# An antibody Fv against a DprA winged helix domain

The target was a DprA winged helix domain-containing protein from the Terrabacteria group, possibly a single domain of it. Its site was largely helical and rich in acidic side chains, with a nonpolar patch of alanine and leucine.

Target sequence: MYIMLTKCEFGWTEDEMKRVKEDWRAGVPIEETAAALERPALEVFLLIVDLCERGILKERKGSIYGDKAKCG

Starting Fv: VH: EVKLQQSGAELVKPGASVKLSCTASGFTLTNANIHWVKQRPGQGLEWIGRIRTYYGDIKYDPKFQGKATITVDMYSNIAYLRLTSLTSEDTAVYYCGRFSQIGENHLWGAGTTVTVSS VL: DIELTQSPSSVPVTLGESVSISCRSSTSLQYTSSYNLLYWFLQRPGQSPQLLIYYASNRASGVSDRFSGSGSGTDFTLRISRVEAGDFGVYYCLQDRSLPLTFGSGTKLEIK

In silico complex, binder last:
Amino acid sequence: MYIMLTKCEFGWTEDEMKRVKEDWRAGVPIEETAAALERPALEVFLLIVDLCERGILKERKGSIYGDKAKCG
Amino acid sequence: EVKLQQSGAELVKPGASVKLSCTASGFTLTNANIHWVKQRPGQGLEWIGRIRTYYGDIKYDPKFQGKATITVDMYSNIAYLRLTSLTSEDTAVYYCGRFSQIGENHLWGAGTTVTVSS
Amino acid sequence: DIELTQSPSSVPVTLGESVSISCRSSTSLQYTSSYNLLYWFLQRPGQSPQLLIYYASNRASGVSDRFSGSGSGTDFTLRISRVEAGDFGVYYCLQDRSLPLTFGSGTKLEIK
């Protein structure tokens, strides 16, 4: 039996969830969100997938790369 | 518990280099945003730069480009600041910090005093 | 570079009084719809800075409710009610909206 993602942490605080949701809706690249949260980008991506499956988030233009101009 | 331990005071001559250390305890530097801040005697705080250790992404204030070099040794769990070509303007306390944008992870070291004397 | 202008540069206060400290940014610190990336620190004499407020208005864990932050965009205020002897020192604002990170010049709180 193969079990995927065994090195990932799946727990999220309310503040982390709010930041991920707002950044996603604003077109922020997930790598920038992950850096700000000190979480691996893979874990941010998995949260976004879960929230999309639950109908809490929607697909966006630019996907994981976003479309927001970078600030640095 | 969770802390940043900074190396001891340094007395150095003009033109020399110094390497300051900042050891993390209670967390690993595998994914942490580590910043360095300068404070001259009786003056305010100046941001030097930071490393996002997971990404290997290092940024400096342009005023410190060529003066300061930030590195991390993941094995020893130590962040470093190297200062080169020291002058009296480099006499200051140097702080390391873990600055998360979510407030629970704002952590400052006690600072390392560097004195450059002729 | 984003410039942070703090006022006043120093303020003498009687114990038990309230005081407000201002931080103005040369550009908006708003990040997304909810966040202003503005932080307040207190540096007591001989100590490293201590975080008081993050995201302009959120108190850090363990910080007295006598401290409150407010404002958005370019204008921010730190309020200290019922000033105690342990509150004196230099207060700094910091922005993390754009690189380089910049601090305000500081406001020294002096006990009369």

Numbering is sequential along each chain rather than by an antibody scheme. Binder residues carry VH or VL, and all others belong to the target. Every structure and outcome here was computed, and none was tested experimentally. Each candidate was built from the best design so far, called the reference, and compared with it.

## Polar contacts across the site

The first candidate combined VH Arg52→Met with VL Ser33→Asn. The arginine had formed a salt bridge with target Glu32 and rested against Ala35, while the serine had grazed Glu22. The pair rendered the binder less potent in the prediction. No reliable pose emerged, so the missing charge was only a possible cause.

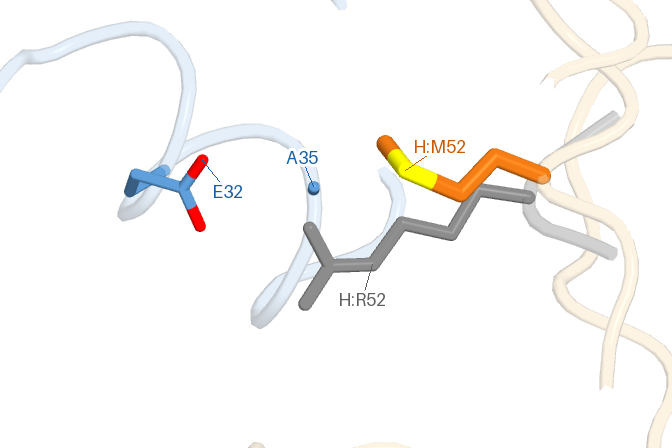
VH Arg52→Met overlaid on the reference pose near Glu32 and Ala35, with the old side chain gray, the new one orange and target residues blue. These views use one predicted model apiece and draw its polar contacts as dashes; the text goes by what most predictions agree on, which may be fewer bonds.

Next came VH Gln101→Lys and VL Ser34→Tyr, replacing hydrogen-bond partners of target Arg19 and Glu22, respectively. For this binder, they hindered predicted binding. The pose was uncertain, but either charge repulsion or the ring's bulk could have contributed.

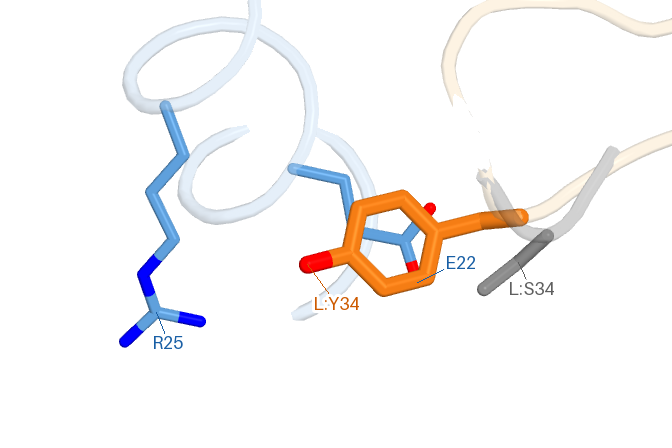
VL Ser34→Tyr overlaid on the reference pose near target Glu22 and Arg25.

VH Asn33→Arg and VL Tyr35→Gln replaced an asparagine hydrogen-bonded to target Ala35 and Glu38, and a tyrosine that lay against Arg19 and bonded to its backbone. This variant was predicted to bind worse. It could not be placed confidently, perhaps because bonds to a backbone demand precise side-chain reach.

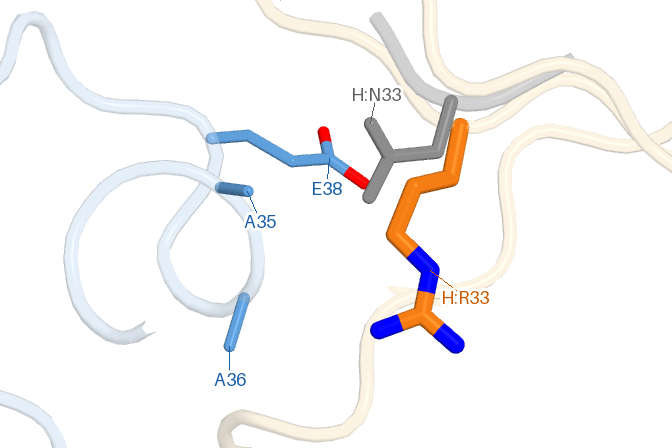
VH Asn33→Arg near target Ala35, Ala36 and Glu38.

VH Gln101→Arg, made alone, replaced the glutamine bonded to target Arg19. It lowered the binder's expected potency. No dependable pose resulted, but both this and the lysine candidate were consistent with Arg19 repelling a positive neighbor.

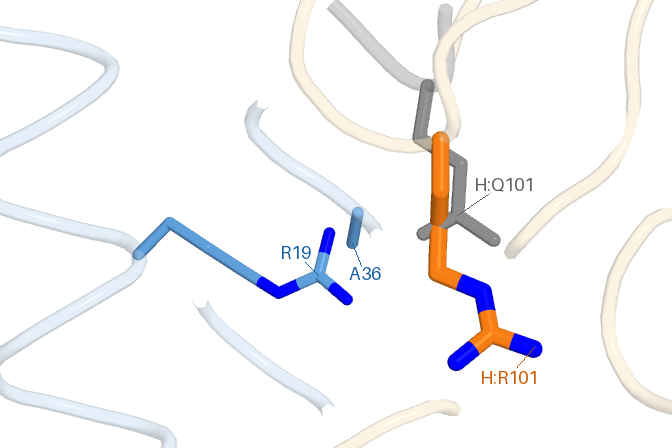
VH Gln101→Arg overlaid on the reference pose near target Arg19 and Ala36.

## CDR-H3 and the light-chain loops

VH Phe99→Trp enlarged a residue with no steady target contact. It helped predicted binding and was carried into the reference. The tryptophan only brushed Glu38, while VL Tyr31 gained a hydrogen bond to target Asp23, suggesting an indirect effect on how the loops sat.

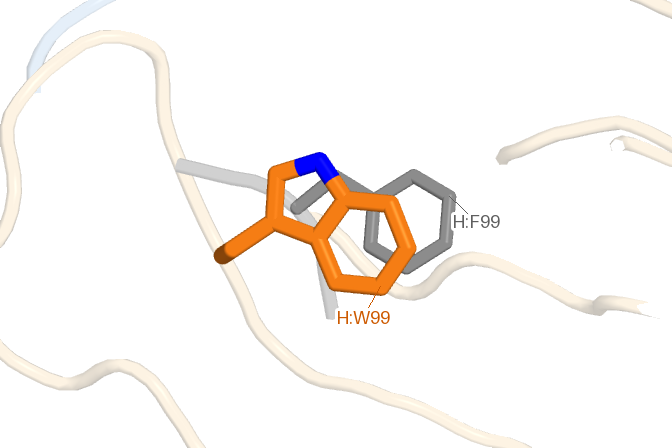
VH Phe99→Trp, with no target residue close enough to draw.

VH Asn105→Gly and VL Ser98→Gly removed a side chain that grazed target Glu38 and one without a lasting contact. This variant bound worse in the model. Neither glycine engaged the target, and added loop flexibility may have been the cost.

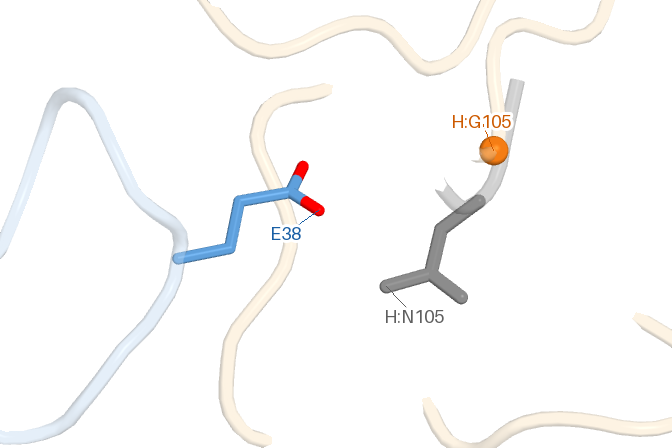
VH Asn105→Gly near target Glu38.

VL Tyr31→Glu, VL Ser34→Asn and VL Tyr35→Asp altered CDR-L1, whose original residues had together held target Lys18, Arg19, Glu22 and Asp23. They rendered the binder far less potent in the prediction. No trustworthy pose remained; plausibly, carboxylates gave up aromatic packing and repelled the target's acids.

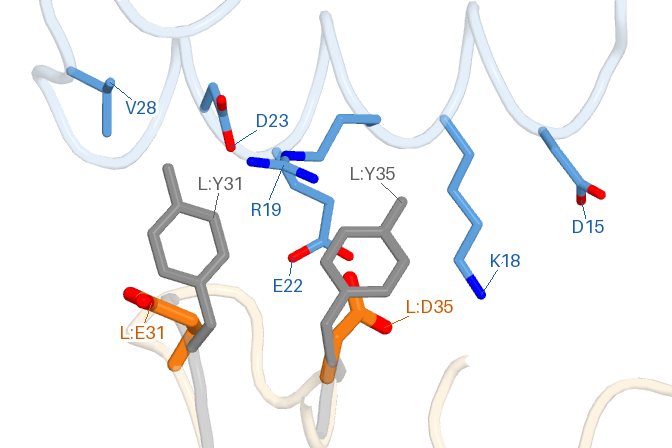
VL Tyr35→Asp and VL Tyr31→Glu overlaid on the reference pose near target Lys18, Arg19, Glu22 and Asp23.

VH Ser100→Tyr, VH Ile102→Leu and VH Asn105→Leu came together. The serine and asparagine had touched target Glu38, and the isoleucine Asp15, Glu16 and Leu37. The combination greatly hindered computed binding. Crowding was conceivable, but the unresolved pose implicated no single substitution.

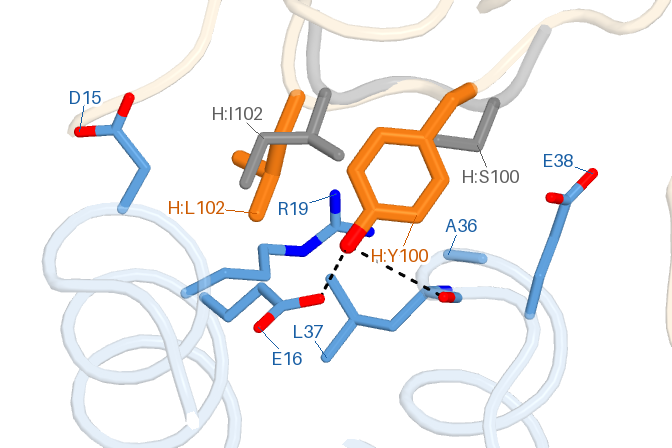
VH Ile102→Leu and VH Ser100→Tyr near target Asp15, Glu16, Leu37 and Glu38.

VH Ile102→Ala shortened that same isoleucine, while VH His106→Asn changed a residue without steady contacts. This variant was predicted to bind better, and both substitutions entered the reference. The alanine lightly touched target Ala36 and Leu37, and the asparagine stayed out of contact. VH Ser100 gained a hydrogen bond to the Ala36 backbone, and VL Tyr31 traded Asp23 for Val28. A smaller side chain may have let CDR-H3 settle closer.

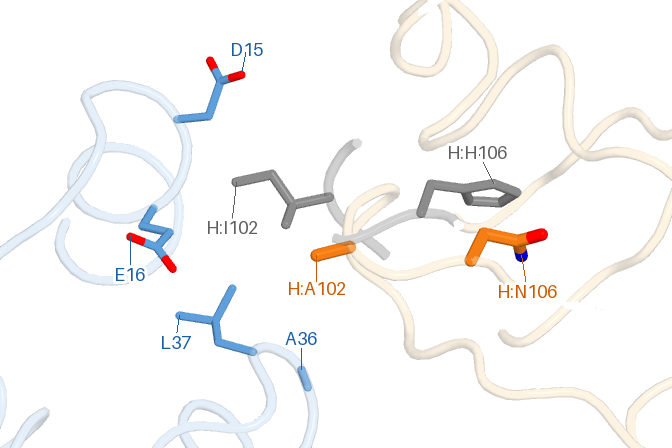
VH Ile102→Ala and VH His106→Asn with target Asp15, Glu16, Ala36 and Leu37.

## The alanine patch and the Glu22 helix

The next candidate carried VH Arg52→Phe, VH Glu104→Thr and VL Ser33→Pro. By then the arginine only rested on target Ala35, the glutamate sat near like-charged Glu16, and the serine hydrogen-bonded to Glu22. The substitutions raised predicted potency, and all three joined the reference. Phenylalanine covered Ala34, Ala35 and Glu38, threonine brushed Glu38, and proline lay against Glu22. Broader packing, less repulsion or a stiffer CDR-L1 could each have helped.

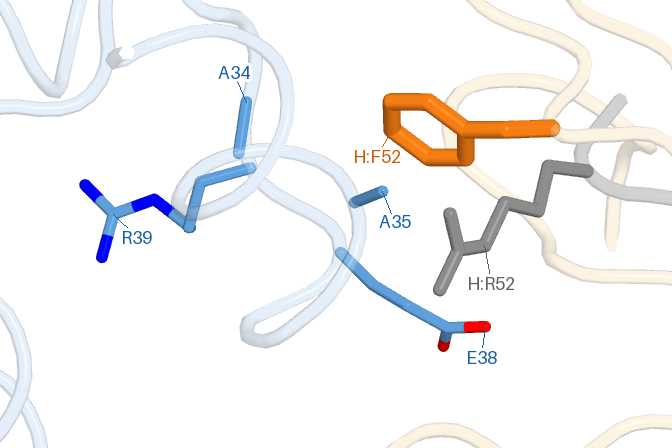
VH Arg52→Phe near target Ala34, Ala35, Glu38 and Arg39.

VH Ala102→Ile came with VL Pro33→His and VL Tyr35→Asp. The alanine had shared a backbone hydrogen bond with target Ala36, the proline had touched Glu22, and the tyrosine Arg19 and Glu22. For this binder, the set severely hindered modelled binding. Isoleucine reached Glu16, Arg19 and Leu37 without that bond, and histidine made no steady contact. Aspartate formed a salt bridge with Lys18 but sat near Glu22, probably a poor exchange for the ring.

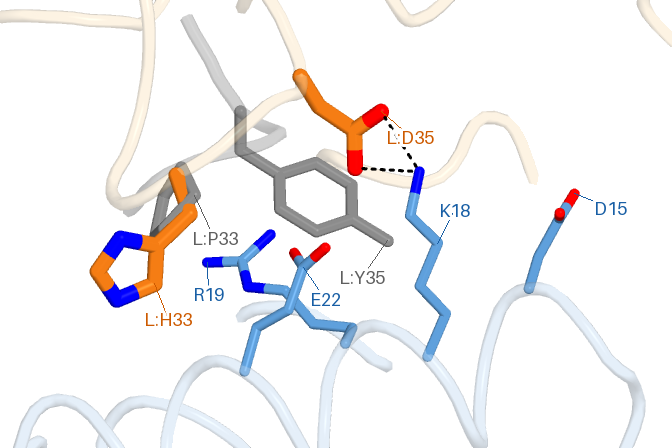
VL Tyr35→Asp and VL Pro33→His near target Lys18, Arg19 and Glu22.

VH Ala102→Leu changed only the alanine lying against target Ala36 and Leu37. This variant was predicted to bind far worse. Leucine touched Asp15, Glu16 and Leu37, but the backbone bond disappeared. Close main-chain approach apparently mattered more here than extra side-chain surface.

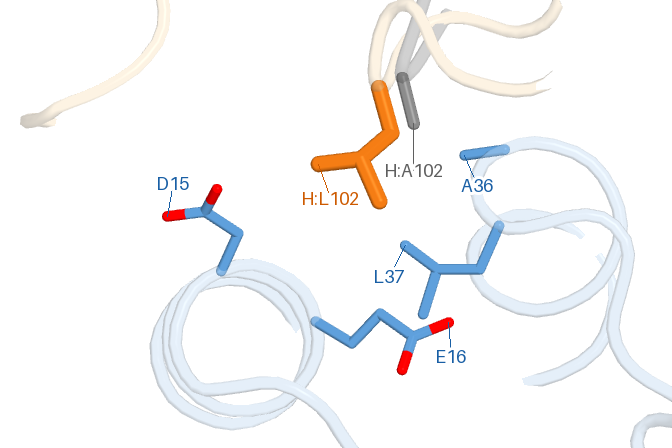
VH Ala102→Leu near target Asp15, Glu16, Ala36 and Leu37.

VH Gln101→Asn accompanied VL Tyr31→Met. The glutamine had engaged target Arg19 and Ala36, while the tyrosine had contacted Val28 and Lys68 and hydrogen-bonded to Glu32. The pair rendered the binder far less potent in the model. Asparagine made only glancing contacts, and methionine kept just Val28. Shorter reach and the missing hydroxyl were both plausible causes.

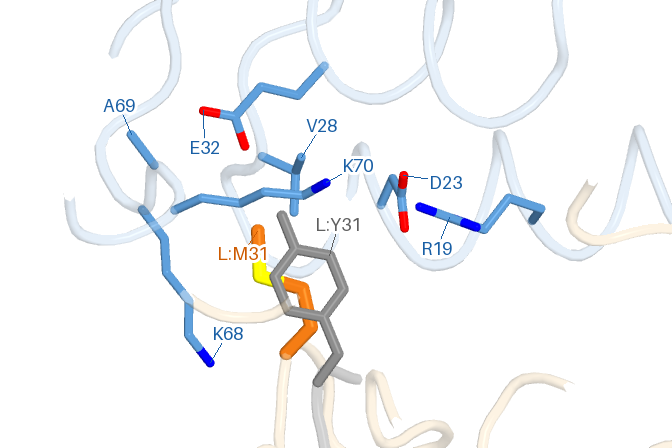
VL Tyr31→Met near target Val28, Glu32 and Lys68.

## Around Glu38 and Glu22

VH Ala32→Val enlarged a CDR-H1 residue that scarcely reached target Glu38. It was roughly binding-neutral in the prediction and was not kept. Valine made the same faint contact, suggesting that the added bulk had little to do.

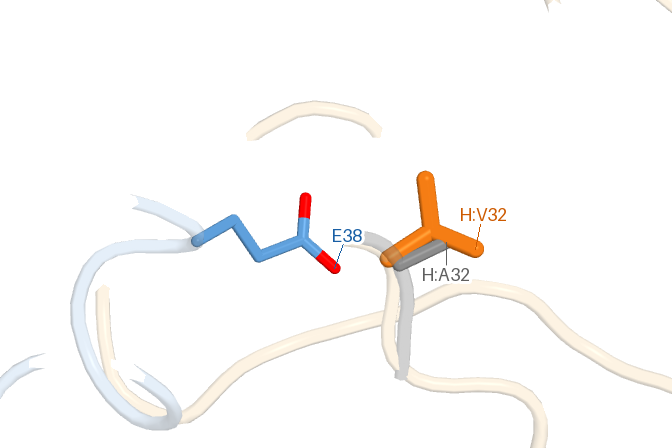
VH Ala32→Val near target Glu38.

VL Thr32→Arg replaced a threonine that nestled against target Glu22 and hydrogen-bonded to it. This variant was expected to bind much worse. Arginine lay against Ala26 instead, and several CDR-H2 contacts vanished. Complementary charge apparently could not replace a short, well-placed hydroxyl.

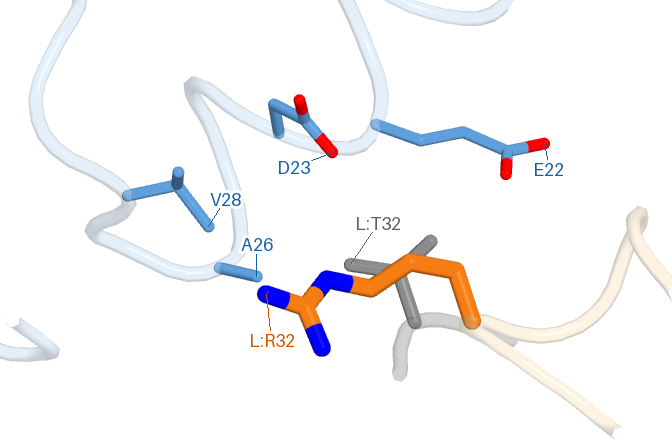
VL Thr32→Arg near target Glu22, Asp23 and Ala26.

VH Ser100→Tyr was paired with VL Leu99→Asn. The serine had bonded to the target's Ala36 backbone and touched Glu38; the leucine had skimmed Lys70 through Gly72. Predicted potency fell sharply. Asparagine gained a backbone bond to Cys71, but tyrosine only grazed Ala36 and Glu38, and VH Ala102 lost its backbone bond. The ring may have pushed CDR-H3 away.

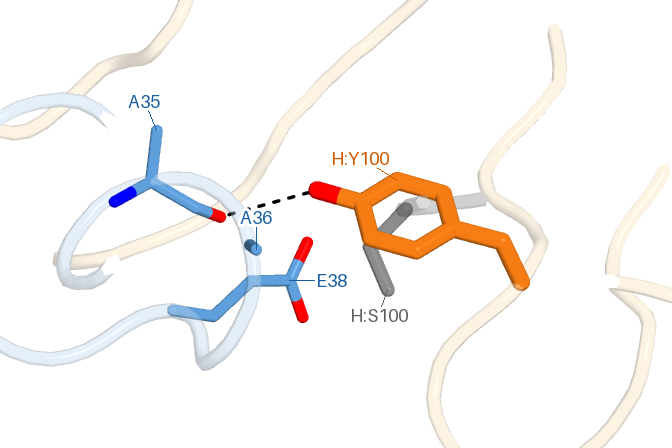
VH Ser100→Tyr near target Ala35, Ala36 and Glu38, with the reference overlaid on the new pose.

VH Arg98→Thr and VH Ala102→Glu replaced the salt-bridge partner of target Glu38 and the alanine bonded to Ala36. Together they strongly hindered computed binding. Threonine hardly reached Glu38, and glutamate sat near Asp15, so lost attraction and new repulsion probably both contributed.

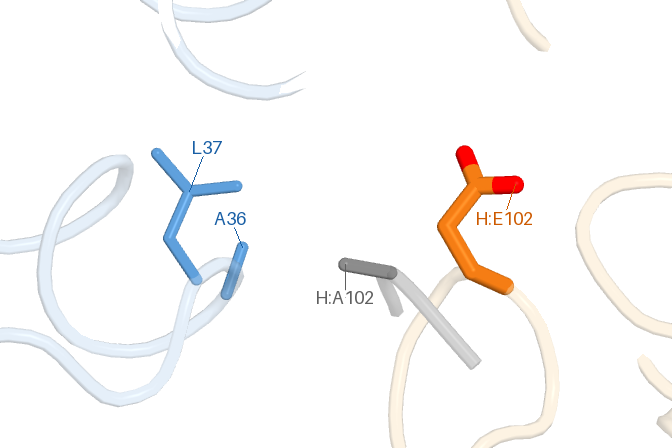
VH Ala102→Glu near target Ala36 and Leu37.

VH Phe52→Leu and VH Tyr55→Ile removed CDR-H2 rings, the first covering target Ala34, Ala35 and Glu38, the second Glu31 and Ala41. This variant bound far worse in the prediction. Leucine kept only Ala35 and isoleucine only Glu31, suggesting that hydrophobicity without a ring's breadth was insufficient.

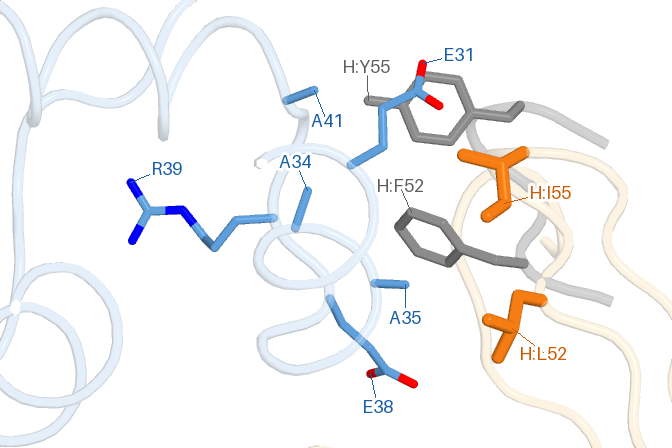
VH Phe52→Leu and VH Tyr55→Ile near target Glu31, Ala34, Ala35, Glu38 and Ala41.

## The interface as a whole

The best design carried VH Arg52→Phe, VH Phe99→Trp, VH Ile102→Ala, VH Glu104→Thr, VH His106→Asn and VL Ser33→Pro. It was predicted to bind far better than the start, with moderate confidence in its modelled interface.

Final Fv: VH: EVKLQQSGAELVKPGASVKLSCTASGFTLTNANIHWVKQRPGQGLEWIGRIFTYYGDIKYDPKFQGKATITVDMYSNIAYLRLTSLTSEDTAVYYCGRWSQAGTNNLWGAGTTVTVSS VL: DIELTQSPSSVPVTLGESVSISCRSSTSLQYTPSYNLLYWFLQRPGQSPQLLIYYASNRASGVSDRFSGSGSGTDFTLRISRVEAGDFGVYYCLQDRSLPLTFGSGTKLEIK

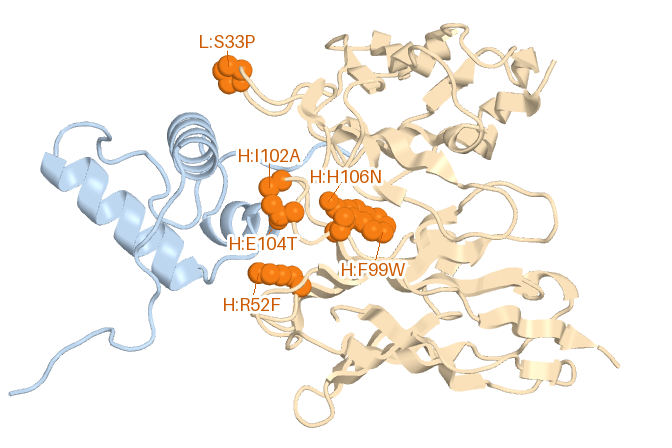
The final complex, with the target pale blue, the binder pale orange and side chains that differ from the start as orange spheres.

The predictions favored small residues at VH 100 and VH 102 against the target's Ala36 backbone, glutamine at VH 101 beside Arg19, and tryptophan at VH 99. Around target Glu38 and the alanine patch, they favored keeping VH Asn33 and VH Arg98, with aromatic rings at VH 52 and VH 55. In CDR-L1 they favored tyrosines at VL 31 and VL 35, and short hydroxyl side chains at VL 32 and VL 34 facing Glu22.

They disfavored bulk at VH 100 or VH 102, positive charge at VH 101, arginine at VL 32, and acids facing the target's own. Only the preferences at VH 99, VH 101, VH 102 and VL 32 rested on single substitutions; the others were inferred from combinations.